# Nanobody designs against SepF

The target is cell division protein SepF from Candidatus Lokiarchaeota archaeon.

Target sequence: MKITAEEKQVNPPVYIRKLELQDQRDLKHISENLAKNRILFVQTRLFFEQHQHDLITLKNTMNKLKQICMRHGGSVGRIGDDILVLTPNDQIKLY

Starting nanobody, numbered sequentially along the chain: DVQLVESGGGLVQPGGSLRLSCAASESTIAGSIMAWYRQGPGEQRELVAVIMPSGGAAYADSVKGRFTISRDNAKNMVYLLMSNLRPEDTAVYYCNRFFQDPWGQGTQVTVSS

Backbone model:
Amino acid sequence: MKITAEEKQVNPPVYIRKLELQDQRDLKHISENLAKNRILFVQTRLFFEQHQHDLITLKNTMNKLKQICMRHGGSVGRIGDDILVLTPNDQIKLY
Amino acid sequence: DVQLVESGGGLVQPGGSLRLSCAASESTIAGSIMAWYRQGPGEQRELVAVIMPSGGAAYADSVKGRFTISRDNAKNMVYLLMSNLRPEDTAVYYCNRFFQDPWGQGTQVTVSS
Repeated sequence: MKITAEEKQVNPPVYIRKLELQDQRDLKHISENLAKNRILFVQTRLFFEQHQHDLITLKNTMNKLKQICMRHGGSVGRIGDDILVLTPNDQIKLY
Repeated sequence: DVQLVESGGGLVQPGGSLRLSCAASESTIAGSIMAWYRQGPGEQRELVAVIMPSGGAAYADSVKGRFTISRDNAKNMVYLLMSNLRPEDTAVYYCNRFFQDPWGQGTQVTVSS
């Protein structure tokens, strides 16, 4: 009989979730979703509109976001003008 | 990726002015947040200024009041007007979409006393 747990070991589904970045509290939510092994599409328009004259906040928030991805082994990419793609581990690669 | 070409650098005296240009080809940058960065000798690359699609702008403290970032969406251009230049502003200046790699070759600005 070849139906065993090892033969039924398949890759679990990888979910994709859209999130919005408005302020730094959203970084915790982003980190929690990456910890659940999800690919995230993060809308950044409101964040940039709200902080458009505050270079320090723009820079620090983006750097924290990169650090969060790196802690999980993931990467950050861009789709279009205002969507960031975050991967949750080192097995999902961005080019 | 959008090809971005920086130009307008050169040798200037302290207190002088330069205007850097960033020309985009292949794709429009009108909807993008654009940025100027610089890297001085032996230094890490630093963010100098950003400009929103709407024209809102932000600056590093080291250049605030001396540099002005602007854009011309119809021409697909971004500019950095640098005034009252100091030797510390000597660097290669790069234009890019904010938060994006890879980088172009940049344009050298040298401020010598």

All structures and binding effects described here come from a computational model, and none has been measured.

## The CDR2 and CDR3 contacts

Design 1 changes G56P and F98M in the starting nanobody, and the modelled interface deteriorates. In CDR2, proline packs against target Q52, which glycine only grazes. In CDR3, F98 lies against target F48, L58 and M62, a hydrophobic patch on the helices, whereas methionine keeps only F48. A thin, flexible chain probably covers this patch less well than a ring, although the pair does not isolate that effect.

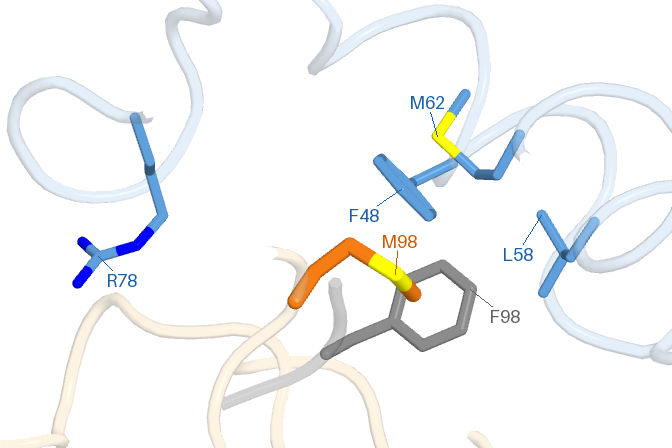
F98M beside target F48, L58, M62 and R78, with the old side chain in gray, the new one in orange and target residues in blue. These views use one predicted model apiece and draw its polar contacts as dashes; the description keeps to bonds found in a majority of the models.

Design 2 combines A57G and Y59N in CDR2, and predicted affinity is lower. The backbone hydrogen bond from binder A57 to target H53 disappears, leaving glycine at the fringe of the Q52–H53 loop. Tyrosine and asparagine at 59 both have little contact with target L55. Glycine may loosen CDR2, but either change could be responsible.

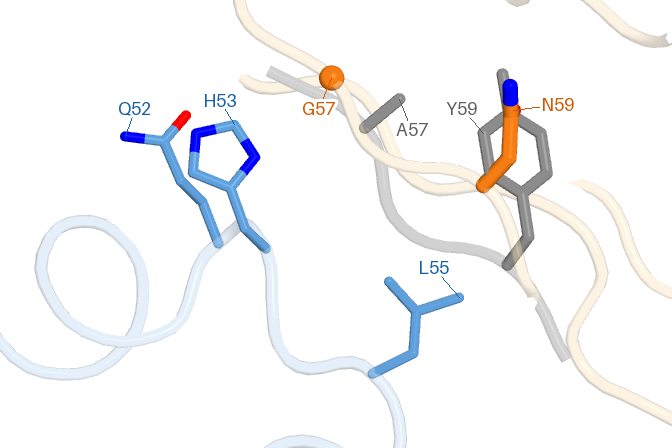
A57G and Y59N with target Q52, H53 and L55.

Design 3, with R97K and F99R in CDR3, is far less likely to bind, by the model. No reliable pose emerges, so the new contacts are unknown. In the baseline, R97 only brushes target D81, while F99 rests on target M62, K66, V76 and L84. Arginine would bring a positive charge into that mostly nonpolar site, next to a lysine, which is a plausible cause.

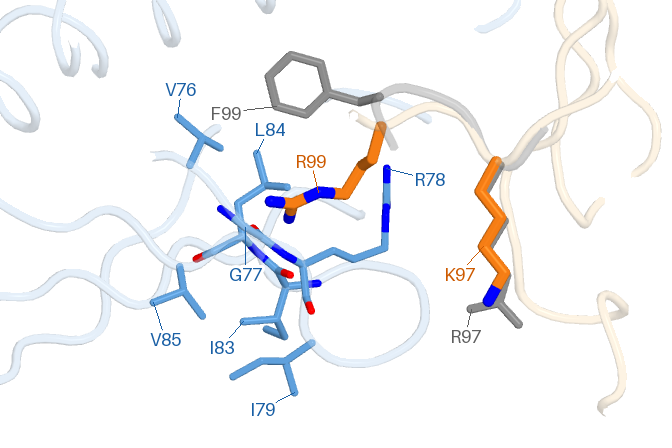
F99R and R97K laid onto the earlier design's pose, with target V76, G77, R78, I79, I83, L84 and V85.

Design 4 pairs S32D in CDR1 with F99W and is predicted to be strongly deleterious. Again the model cannot place the nanobody with confidence. Binder S32 hydrogen bonds to target D81 in the baseline, so aspartate could set two negative charges against each other. Tryptophan may also be too large for the site that F99 occupies.

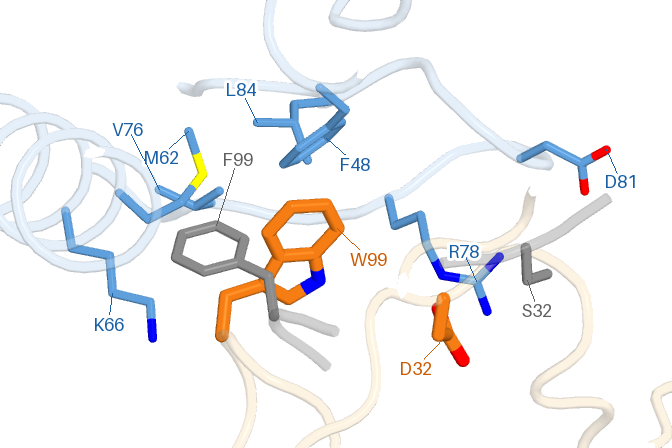
F99W and S32D with target F48, M62, K66, V76, R78, D81 and L84.

Design 5 introduces V50L in CDR2 and F99Y, and the modelled interface deteriorates sharply. Leucine keeps valine's contact with target L55 and extends to L58. Tyrosine stays on target M62 and hydrogen bonds to N63 and the K59 backbone, but gives up the packing on K66, V76 and L84. Its hydroxyl may draw the ring away from the nonpolar site, and leucine may crowd the helix. The starting sequence remains the baseline.

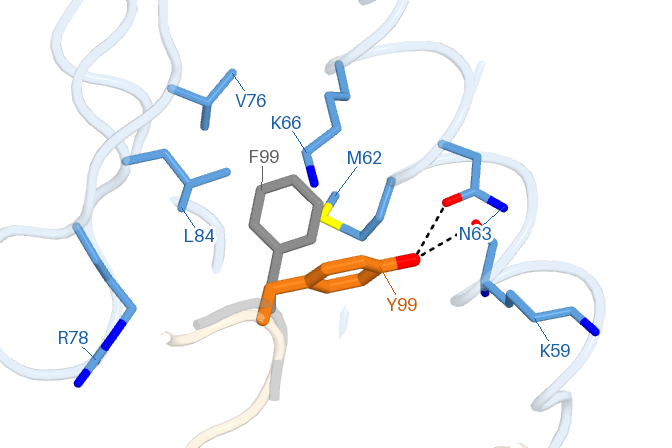
F99Y with target K59, M62, N63, K66, V76, R78 and L84.

## The target strand around R78

Design 6 makes the changes A57S and Q100V, and predicted affinity is higher. Binder Q100 hydrogen bonds to target R78, while valine instead packs on R78 and L84. Nearby, binder D101 gains a salt bridge with R78, and F99 gains a backbone hydrogen bond to target K66 while leaving V76 and L84. Valine favors an extended backbone and may settle CDR3 against the strand. Serine at 57 lacks the backbone bond to target H53 in this structure, so losing that bond need not be costly. Neither change is tested alone, and both enter the baseline.

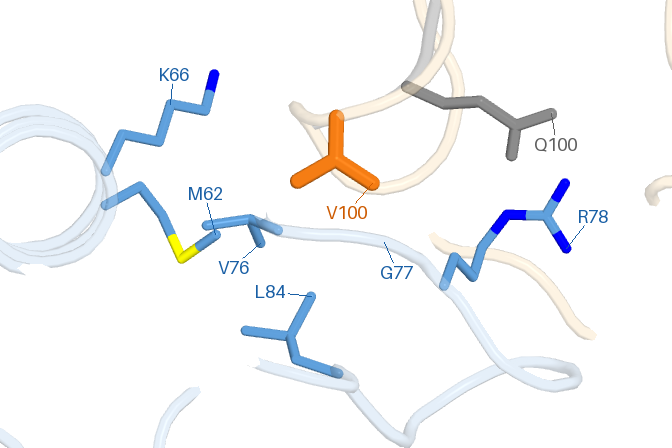
Q100V with target M62, K66, V76, G77, R78 and L84.

With G56A and F99P, design 7 is more likely to bind, by the model. Alanine packs on target Q52, which glycine hardly reaches. Proline retains the packing on target F48 and M62 and the backbone bond to K66, and adds L84. The backbones of binder F98 and V100 now hydrogen bond to target R78. Proline restricts the backbone and may hold CDR3 in a shape that suits the strand, though alanine could share the credit. Both changes are carried forward.

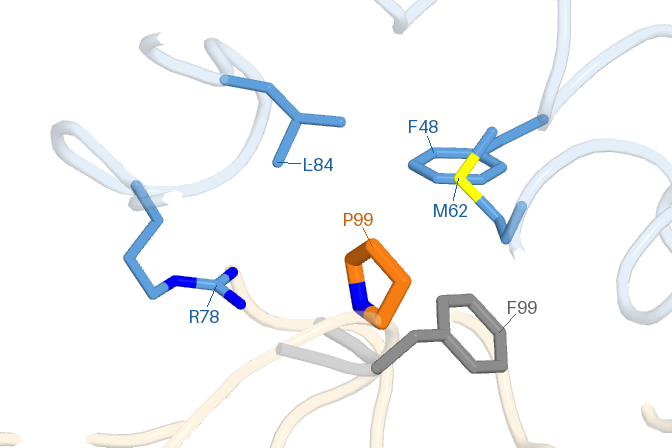
F99P with target F48, M62, R78 and L84.

## The helical face and the D81 loop

Design 8 carries the single change I33V in CDR1, which is predicted to be beneficial. Both side chains pack on target F48, and with valine in place, binder M52 gains contact with F48 as well. Removing a methylene group may let the neighboring side chains close around the ring. This design becomes the baseline.

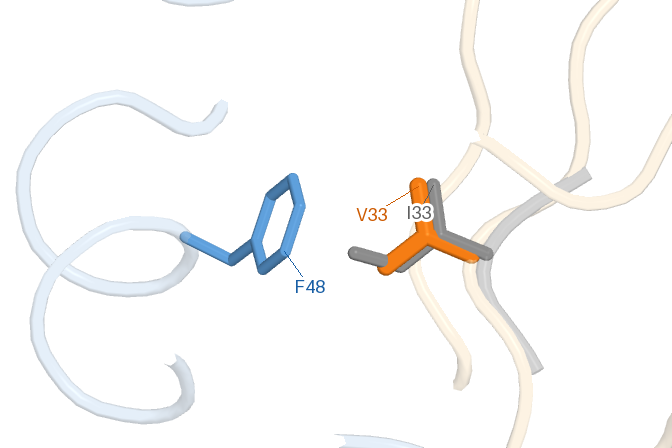
I33V with target F48.

Design 9 combines G31L in CDR1 with V50R, and predicted affinity is much lower. The pose is too uncertain for its contacts to be read. In the baseline, G31 lies at the margin near target D81, and V50 packs on target L55. A long, charged arginine seems poorly suited to that hydrophobic contact, although leucine may contribute.

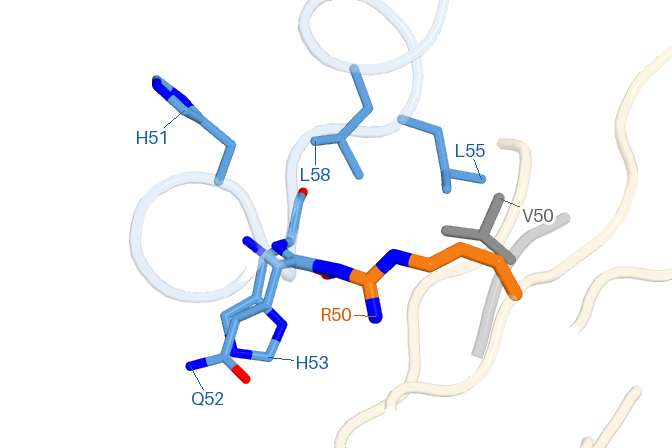
V50R with target H51, Q52, H53, L55 and L58.

In design 10, R97S and F98P make the modelled interface deteriorate severely. Binder R97 packs on target R78 and forms a backbone hydrogen bond with it, despite their like charges, and serine still hydrogen bonds to R78. Proline at 98 keeps the backbone bond to R78 but loses the packing on target F48, L58 and M62. The bond from binder S32 to target D81 also goes. Binder P99 and D101 gain contacts with target K66, and V100 with G77, but these apparently cannot make up for the uncovered hydrophobic patch.

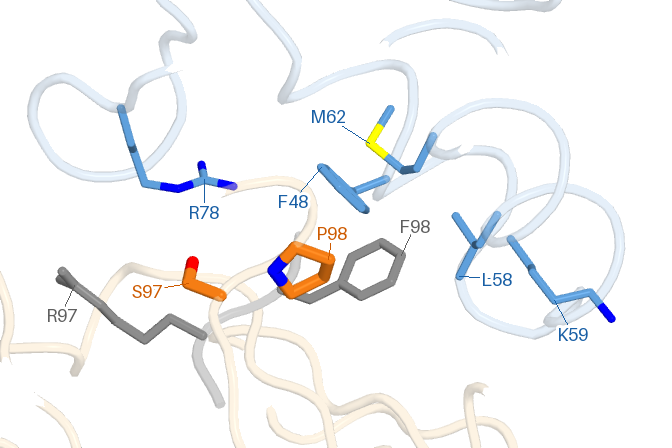
F98P and R97S with target F48, L58, K59, M62 and R78.

Design 11, with V50I and P99A, is predicted to be highly deleterious. Isoleucine reaches beyond target L55 to F48 and L58. Alanine keeps the backbone bond to target K66 but loses proline's packing on M62 and L84, and binder R97 loses its backbone bond to target R78. Extra bulk at 50, a looser CDR3, or both could account for the result.

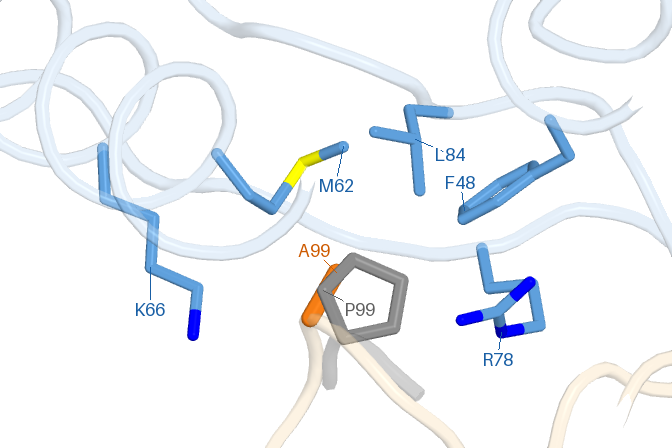
P99A with target F48, M62, K66, R78 and L84.

Design 12 introduces G31R and Y59Q, and the pair is predicted to be neutral. Arginine packs on target D81 without forming a salt bridge, and glutamine, like tyrosine, scarcely meets target L55. Both positions appear peripheral, and the baseline is kept.

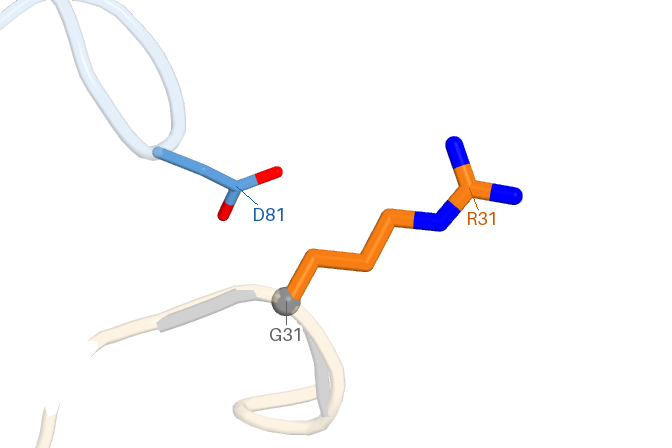
G31R with target D81.

## Binder residues facing M62, L58 and Q52

Design 13 changes only F98L, and predicted affinity is lower. Leucine retains target F48 and M62 and the backbone bond to R78, but falls short of L58. Binder P99 shifts from target M62 to F48, and V100 gains L84. In CDR2, A56 leaves target Q52 and A58 leaves L55. Methionine, proline and leucine at 98 all miss L58, which suggests that phenylalanine's reach matters as well as its hydrophobicity.

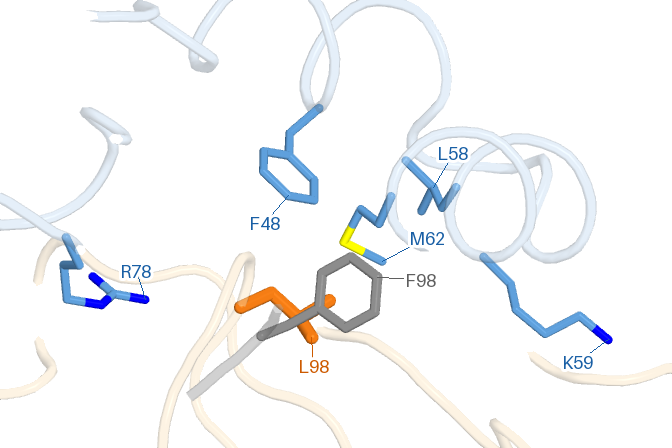
F98L with target F48, L58, K59, M62 and R78.

Design 14 pairs Y59F with P99R and is much less likely to bind, by the model. Position 59 stays at the edge of target L55. Arginine at 99 loses the packing on target M62 and L84 and the backbone bond to K66, and only skims N63, K66 and L84. Binder R97 again loses its backbone bond to target R78. These losses point to P99R as the likelier cause.

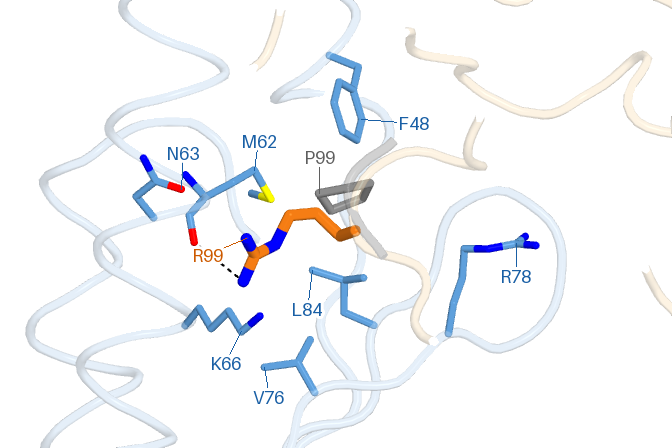
P99R with target F48, M62, N63, K66, V76, R78 and L84.

Design 15 makes the change A56P, and the modelled interface is essentially unchanged. Proline and alanine both pack on target Q52, and alanine stays in the baseline. This tolerance suggests that F98M was the costly change in design 1, although the surrounding sequence differs.

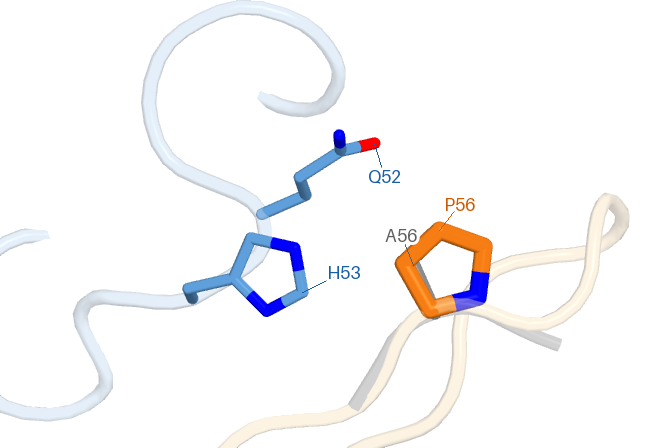
A56P with target Q52 and H53.

Design 16 has V50F alone, and predicted affinity is far lower. The ring adds target Q52 and L58 to the contact with L55. However, binder A56 loses its packing on Q52, and the backbone bonds from binder S57 to target H53 and from binder R97 to target R78 are both lost. The larger side chain probably props the two surfaces apart, which could also apply to leucine, isoleucine and arginine here.

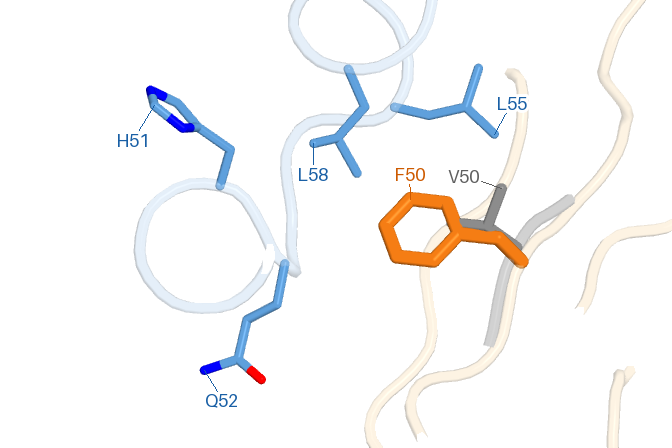
V50F with target H51, Q52, L55 and L58.

## The complete interface

The best design is design 8, which carries I33V, G56A, A57S, F99P and Q100V. Its interface is modelled with confidence, and its predicted affinity is far higher than that of the starting nanobody.

Final sequence: DVQLVESGGGLVQPGGSLRLSCAASESTIAGSVMAWYRQGPGEQRELVAVIMPSGASAYADSVKGRFTISRDNAKNMVYLLMSNLRPEDTAVYYCNRFPVDPWGQGTQVTVSS

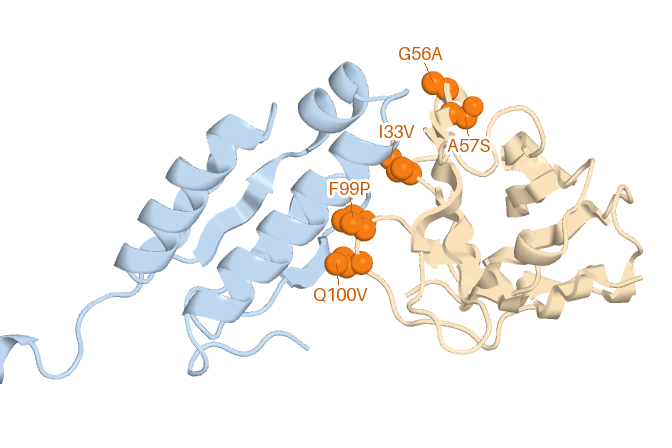
The final complex, with the target in pale blue, the binder in pale orange and side chains that differ from the start as orange spheres.

The predictions favor closely fitted nonpolar side chains over the target's F48, L55, L58 and M62. On the binder, that means phenylalanine at 98, which outperforms leucine, and valine at 33 and 50. Binder M52, A58 and framework L47 complete the cover.

In CDR3, the model favors proline at 99, against target M62 and L84, and valine at 100, although each arrives with a second change. The backbones of binder R97, F98 and V100 then bond to target R78, and that of P99 to K66. At the rim, binder S32 bonds to target D81 and the S57 backbone to H53. Alanine or proline serves at 56, and positions 31 and 59 appear to tolerate some variation.

The predictions argue against anything larger than valine at 50 and against giving up the aromatic ring at 98. With less certainty, because the changes are paired, they also disfavor arginine, tryptophan, tyrosine or alanine at 99 and an acidic residue at 32. New side-chain contacts do not appear to help when they come at the expense of the hydrophobic packing or the backbone bonds to target R78.